Client: How can a nanobody grip a surface where greasy strand residues and a proline-rich loop lie among acidic and basic side chains? The target is a DUF2249 domain-containing protein from unclassified Methanimicrococcus, possibly just one domain of it.

Target sequence: MTEQKIFVELDQNGIKSNFEIDLSKLKTAGDILKELKINEETALLFFKEKPIPFDEKMEKIIEETGIENIHDGDFRILKVIFDE

Starting nanobody: QVKLQQSGGGLVQPGGSLRLSCAASESISGVLAMGWYRQAPGNQRELVATIQEYVGIKYADSVKGRFTISRDNAKNTVYLQMNNLEPGDTAVYYCNLVIQVGPRDYEQYWGQGTQVTVSS

Backbone model:
């Protein structure tokens, strides 16, 4: 069992933050939002500058891209509605 | 400078229909999403429907089967057809546009809002 992490960039009104998530906790891309407690109805999710659906399988993304080619900030979240 | 002009809305009885429109002031490159959100008094603004490039259409569960979002790319306009309206649909409806202005940079635009009131 290999512990691997991804780093996700959150863009909230132009303010960018970075979060670390254990890859083992993610089955779909939308699980990134669940781990960060972000409402998926108010956010967009990106991989390598392209929007991706929340039900996209993480295993597929990693298999097609290669884990060594996934860099910090390749996963990004854009908040459309900001929490107060 | 992009401006979003909304039209439609108004007062309707339960079971009725309305169609909302939201037109961008000019042709826009880099569109990532266009959609509709709504806000009732005392509540947070919530998703109604959105069209996302490369992803598709998403609806809030509360409106599935009753509302239809569509887009006319030639007119830079997004529509919301609302059928079988319920009192719980009463809210101010806002159009949203998300564009990519750089590899990791985005801008959002909001329409002015239009009131939808469903009352017997």
């Amino acid at each position: 069992m290999t512990e691997q992490k991804i780093f996700v960039e959150l863009d909230q009104n132009g303010i960018k933050s970075n979060f670390e998530i254990d890859l083992s906790k993610l089955k779909t891309a939308g699980d990134i939002l669940k781990e960060l407690k972000i409402n998926e109805e108010t956010a967009l999710l990106f991989f390598k500058e392209k929007p991706i659906p929340f039900d996209e399988k993480m295993e597929k993304i990693i298999e097609e891209t290669g884990i060594e080619n996934i860099h910090d900030g390749d996963f990004r979240i854009l908040k459309v509605i900001f929490d107060e | 400078q992009v401006k979003l002009q909304q039209s439609g809305g108004g007062l309707v009885q339960p079971g009725g229909s309305l169609r909302l429109s939201c037109a961008a002031s000019e042709s826009i490159s880099g569109v990532l999403a266009m959609g509709w959100y709504r806000q009732a008094p005392g509540n947070q603004r919530e998703l109604v429907a959105t069209i996302q490039e490369y992803v598709g259409i998403k609806y809030a569960d509360s409106v599935k089967g009753r509302f239809t979002i569509s887009r006319d790319n030639a007119k830079n306009t997004v529509y919301l057809q609302m059928n079988n309206l319920e009192p719980g649909d009463t809210a101010v409806y806002y159009c949203n546009l998300v564009i990519q202005v750089g590899p990791r940079d985005y801008e959002q635009y909001w329409g002015q809002g239009t009131q939808v009131t469903v009352s017997s």

Consultant: It has to cover the nonpolar patches while accommodating the charges around them. Every structure and every change in binding here is computed, and none is measured. Numbering is sequential along each chain, without an antibody scheme. Each design is compared with the reference, the best so far.

Client: What do the nanobody replacements L32F/R104G do?

Consultant: The predicted effect is strongly negative. Leu32 in CDR1 lies against target Phe46 and Pro51, while Arg104 in CDR3 touches target Arg76 and makes a backbone hydrogen bond with Lys16. The variant has no reliable modelled placement, so neither the added bulk nor the flexible glycine can be singled out.

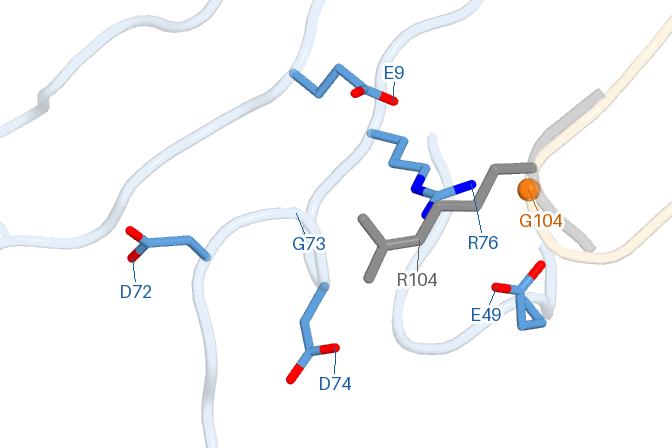
R104G near target Glu9, Glu49 and Arg76, with the old side chain gray, the new one orange and target residues blue. Each close-up shows one of several predicted models, with close polar atoms joined by dashes; the text follows the consensus of the predictions, so the two can differ.

Client: And Q100H/R104N, both in CDR3?

Consultant: The predicted effect is neutral. His100 hydrogen-bonds to target Glu49, which glutamine only grazes. Asn104 replaces a like-charge encounter with target Arg76 with hydrogen bonding, but binder Tyr106 loses its own bond to that arginine. Gains and losses may cancel.

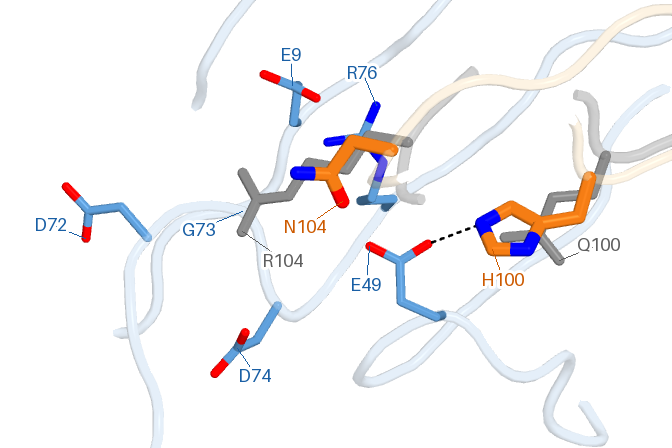
R104N and Q100H with target Glu9, Glu49 and Arg76.

Client: What about V98I/Y106E, in the same loop?

Consultant: Here the predicted effect is positive, and this becomes the reference. Ile98 touches target Leu44 as valine does. Glu106 keeps tyrosine's contacts with target Phe46 and Leu78 and turns the hydrogen bond with Arg76 into a salt bridge, despite nearby Asp11. Charge pairing is a plausible cause, though Ile98 may contribute.

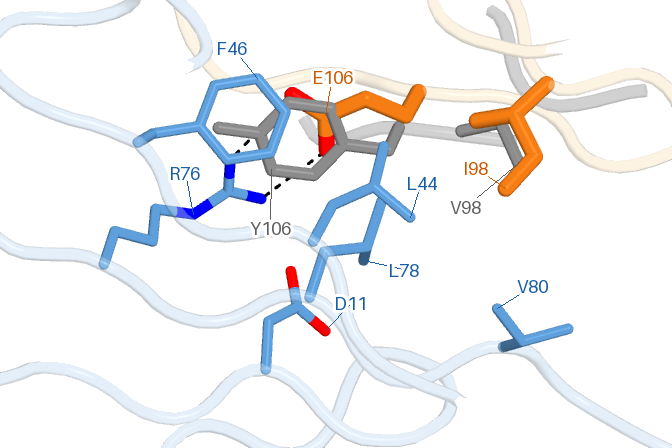
Y106E and V98I with target Asp11, Leu44, Phe46, Arg76 and Leu78.

Client: How does K58S/P103L fare?

Consultant: It has a negative predicted effect. Lys58 in CDR2 brushes target Glu40, Glu41 and Phe54, whereas serine makes no lasting contact. Leu103 in CDR3 meets target Glu49 more fully than proline, but binder Gln108 loses its bond to the target's Lys79 backbone. The cost cannot be assigned to one replacement.

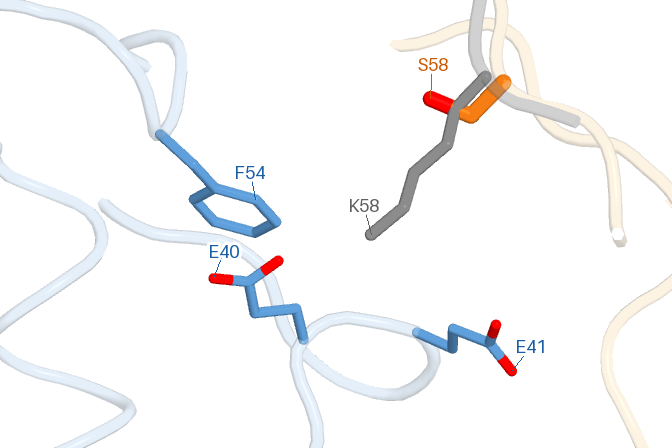
K58S with target Glu40, Glu41 and Phe54.

Client: And P103F alone?

Consultant: The predicted effect is positive, so Phe103 joins the reference. Its ring rests against target Glu49, which proline scarcely reaches. Covering the glutamate's aliphatic stem may outweigh losses elsewhere, including binder Gln100's bond to the Glu49 backbone.

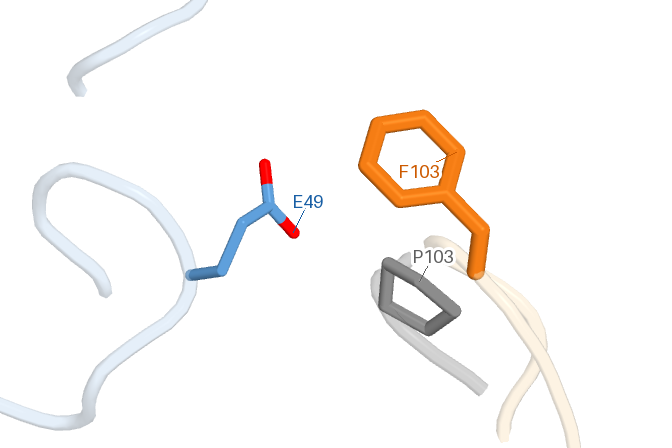
P103F beside target Glu49.

Client: What happens with F103Q/E106Q?

Consultant: A large negative effect is predicted. Gln103 still touches target Glu49, without a ring. Gln106 keeps contact with target Leu78 but offers Arg76 a hydrogen bond instead of a salt bridge. Because glutamine closely matches glutamate in shape, the missing charge is a likely contributor.

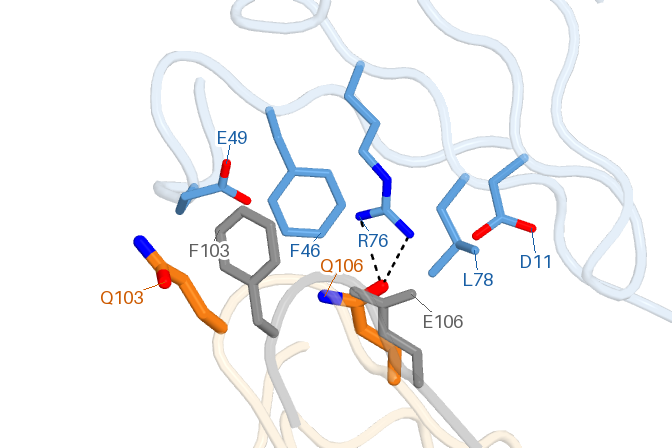
E106Q and F103Q with target Glu49, Arg76 and Leu78.

Client: What of V55Y/E106D?

Consultant: The predicted effect is strongly negative. In CDR2, Tyr55 meets target Pro51, Ile52 and Pro53 just as valine does, and Asp106 retains the Arg76 salt bridge. Framework Trp110, however, loses target Ile81 and Asp83. A bulkier ring or shorter acid may shift the binder, although the local contacts do not show why.

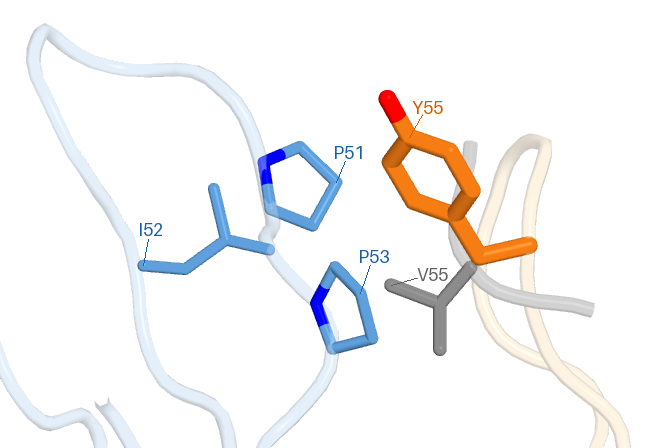
V55Y with target Pro51, Ile52 and Pro53.

Client: How about F103S/R104N?

Consultant: This pair's predicted effect is negative. In the current reference, Arg104 forms salt bridges with target Glu9 and Glu49. Asparagine gives those up, keeping contact with Arg76, while Ser103 trades ring packing on Glu49 for a hydrogen bond. The earlier neutral design with Asn104 had no such bridges to lose, which may explain the difference.

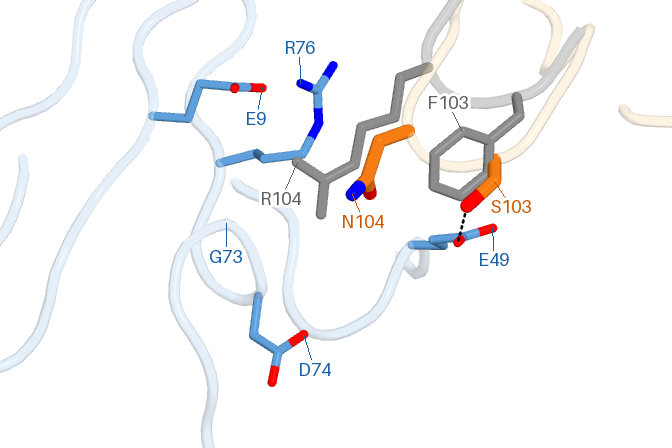
R104N and F103S with target Glu9, Glu49 and Arg76.

Client: And Y54R/V55P in CDR2?

Consultant: The prediction is a strongly negative effect. Tyr54 lies on target Pro51, but arginine only skims that loop, bringing positive charge near Lys50. Pro55 keeps target Ile52 and Pro53 and loses Pro51. Uncovering that proline may be costly, as may constraining the binder's backbone.

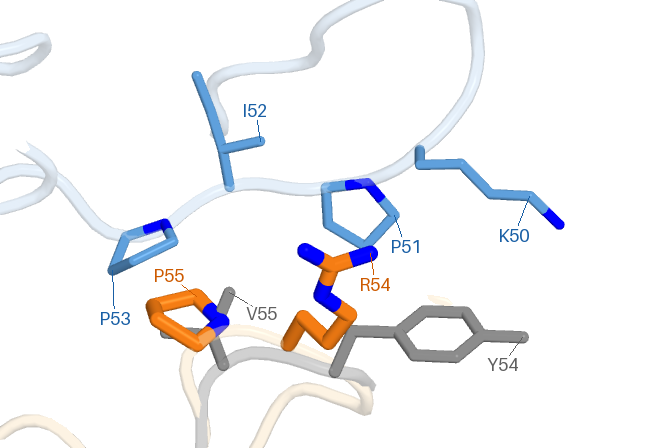
V55P and Y54R with target Lys50, Pro51, Ile52 and Pro53.

Client: What does Q52I/K58R do in that loop?

Consultant: Its predicted effect is positive, and both replacements enter the reference. Binder Ile52 settles against target Leu44 and Pro51, where glutamine only grazes Leu44. Arg58 improves on lysine's glancing contacts, lying against target Phe54 and hydrogen-bonding to the Ala43 backbone. Both nonpolar fit and the broad guanidinium group could help.

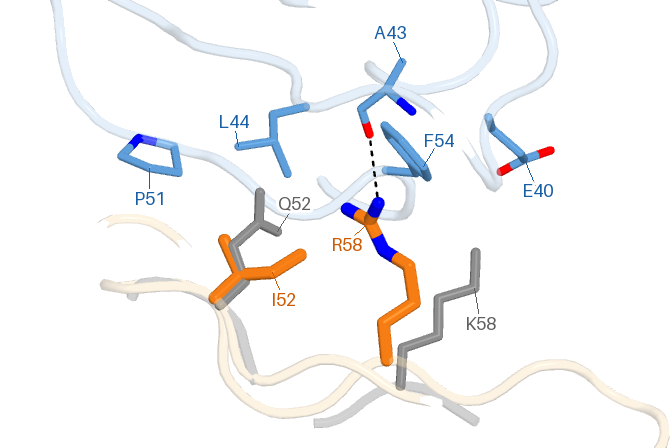
K58R and Q52I with target Ala43, Leu44, Pro51 and Phe54.

Client: What about I52L/E106L?

Consultant: The predicted effect is negative, and large. Leu52 preserves isoleucine's contacts. Leu106 touches target Phe46 and Leu78 but cannot pair with Arg76, and framework Tyr37 and Arg45 slip from target Phe82 to Ile81. Nonpolar contact at 106 seems a poor substitute for the salt bridge, though Leu52 may share the cost.

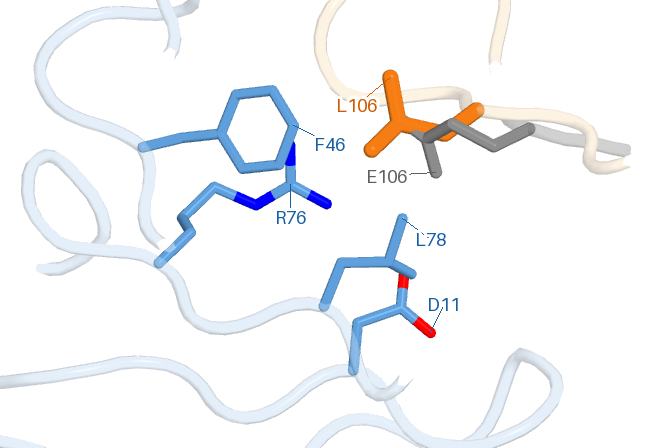
E106L with target Asp11, Phe46, Arg76 and Leu78.

Client: And Y54D by itself?

Consultant: Essentially no effect is predicted. Aspartate gives up tyrosine's packing on target Lys50 and Pro51, while binder Arg58 gains a bond to the target's Glu40 backbone. The ring appears dispensable, so its loss alone is unlikely to explain Y54R/V55P.

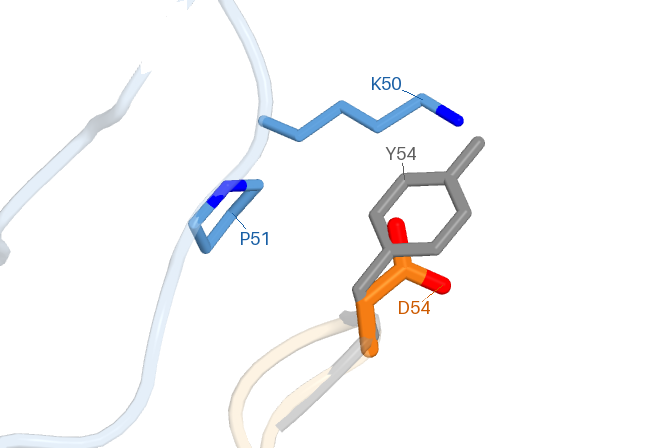
Y54D with target Lys50 and Pro51.

Client: How does V55F/E106D compare?

Consultant: The predicted effect is negative. Phe55 keeps valine's partners and Asp106 still pairs with target Arg76, but framework Tyr37 loses target Phe82 and its bond to the Glu41 backbone. Again an aromatic at 55 accompanies the shorter acid, so their effects remain entangled.

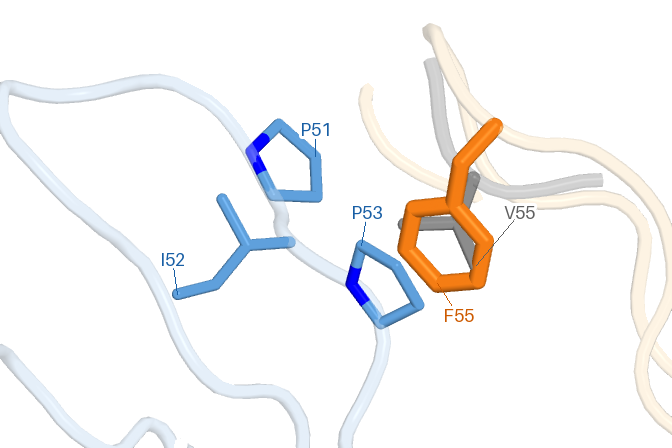
V55F with target Pro51, Ile52 and Pro53.

Client: What about R58E/R104N?

Consultant: For these, the predicted effect is strongly negative. Glu58 loses the bond to target Ala43, makes only faint contact with Phe54 and sits near acidic Glu40. Asn104 forfeits the bridges to target Glu9 and Glu49. Both changes plausibly hurt by removing positive charge beside target acids.

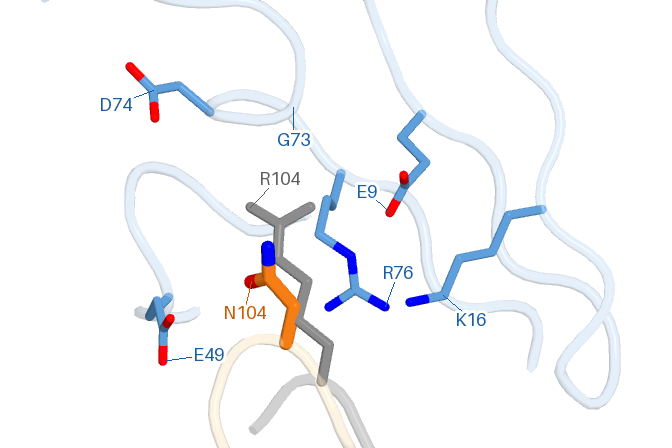
R104N with target Glu9, Glu49 and Arg76.

Client: And N96V, at the base of CDR3?

Consultant: A negative effect is predicted. Asparagine only brushes target Val80, and valine has no persistent target contact. Framework Tyr37 and Arg45 move from target Phe82 to Ile81. Asn96 may support the binder's shape, but its direct contacts do not explain the result.

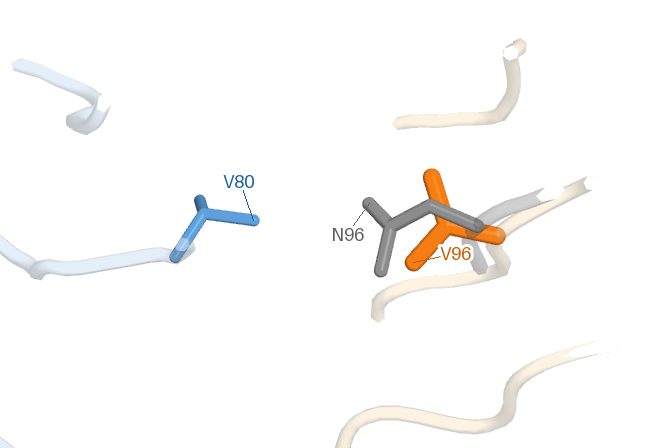
N96V near target Val80.

Client: What comes of F103L/R104I?

Consultant: The predicted effect is negative. Leu103 still rests on target Glu49, and Ile104 touches Arg76, but the salt bridges and the bond to the target's Gly73 backbone disappear. A hydrocarbon side chain at 104 presumably leaves those polar groups less well served.

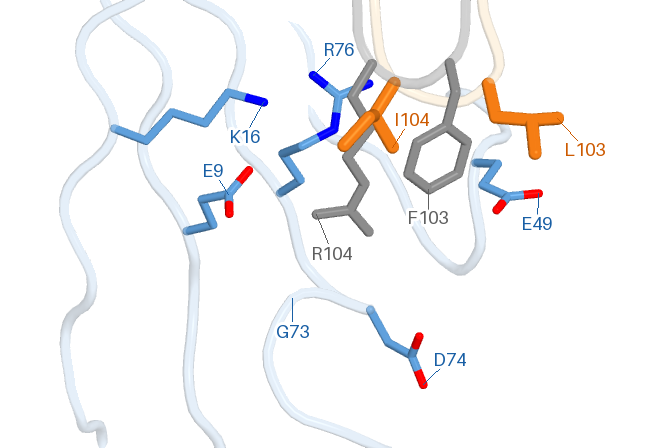
R104I and F103L with target Glu9, Glu49, Gly73 and Arg76.

Client: And E53S/R104K?

Consultant: The predicted effect is negligible. In CDR2, residue 53 hardly reaches target Pro51 in either form. Lys104 loses the Glu49 salt bridge but retains the one to target Glu9 and the bond to Gly73, suggesting that either long, basic side chain can serve.

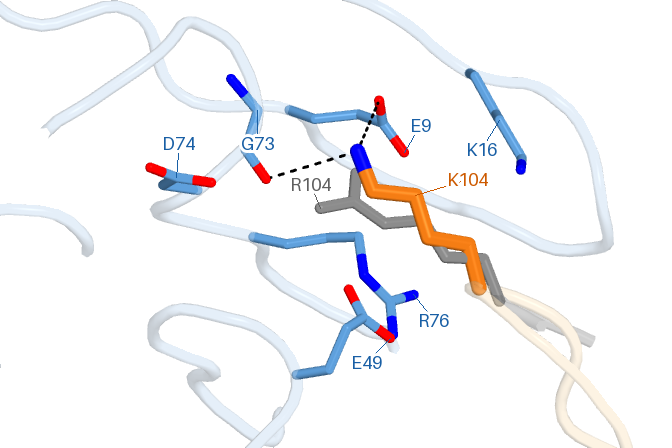
R104K with target Glu9, Lys16, Glu49 and Gly73.

Client: What about R58L/Q108M?

Consultant: Predicted binding is about unchanged. Leu58 loses the bond to target Ala43 and only grazes Phe54. In CDR3, Met108 gives up glutamine's bonds to the target's Lys79 and Ile81 backbone, but adds Leu78 to its packing on Val80 and Ile81. That may compensate, or the lost bonds may matter little.

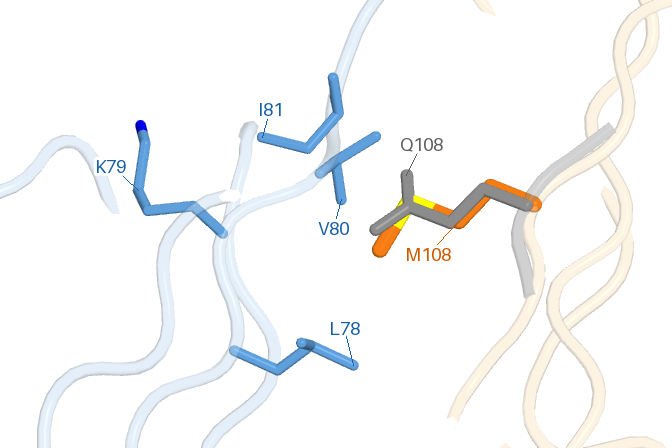
Q108M with target Leu78, Lys79, Val80 and Ile81.

Client: And Y54F/F103L?

Consultant: The predicted effect is neutral. Binder Phe54 loses target Lys50 and only skims Pro51, while Leu103 maintains contact with Glu49. Position 103 apparently need not be aromatic, which points to residue 104 as the likelier source of the loss in F103L/R104I.

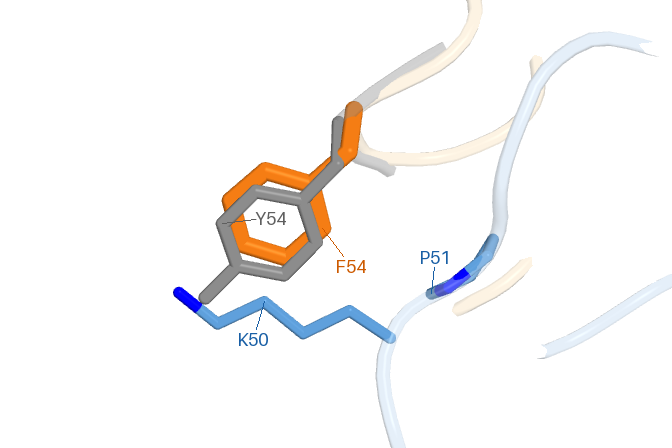
Y54F with target Lys50 and Pro51.

Client: Which design is best overall?

Consultant: The one carrying Q52I/K58R/V98I/P103F/Y106E. Its predicted effect relative to the start is strongly positive, and its interface is modelled with confidence.

Final sequence: QVKLQQSGGGLVQPGGSLRLSCAASESISGVLAMGWYRQAPGNQRELVATIIEYVGIRYADSVKGRFTISRDNAKNTVYLQMNNLEPGDTAVYYCNLIIQVGFRDEEQYWGQGTQVTVSS

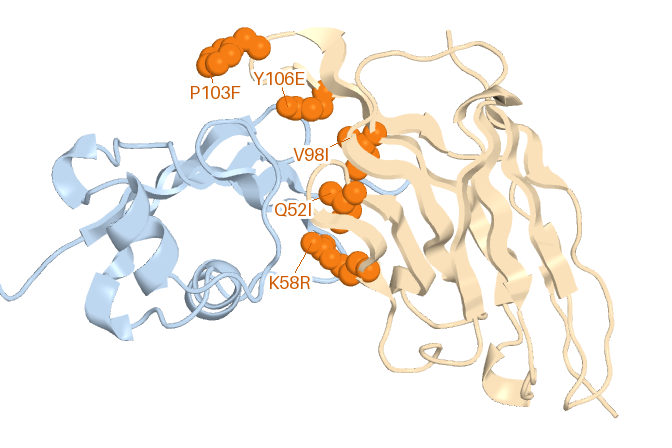
The final complex, with the target pale blue, the binder pale orange and side chains that differ from the start as orange spheres.

Client: So what does this target want from a binder?

Consultant: The predictions favor complementary charges beside nonpolar packing. In CDR3, that means glutamate at 106 facing target Arg76, arginine or lysine at 104 reaching target Glu9, and phenylalanine or perhaps leucine at 103 against target Glu49.

In CDR2, they favor isoleucine at 52 over target Leu44 and Pro51, compact valine at 55 on the proline-rich loop, and arginine at 58 by target Ala43 and Phe54. Binder Tyr37, Arg45, Gln108 and Trp110 cover the target stretch from Lys79 to Asp83, and Asn96 is best retained. Positions 53 and 54 look more tolerant.

The predictions disfavor valine at 96 and combinations that neutralize or shorten Glu106, remove the charge at 104 once it is paired, put an acid at 58, or place an aromatic or proline at 55. Most of those warnings come from paired replacements, so each residue's share remains uncertain.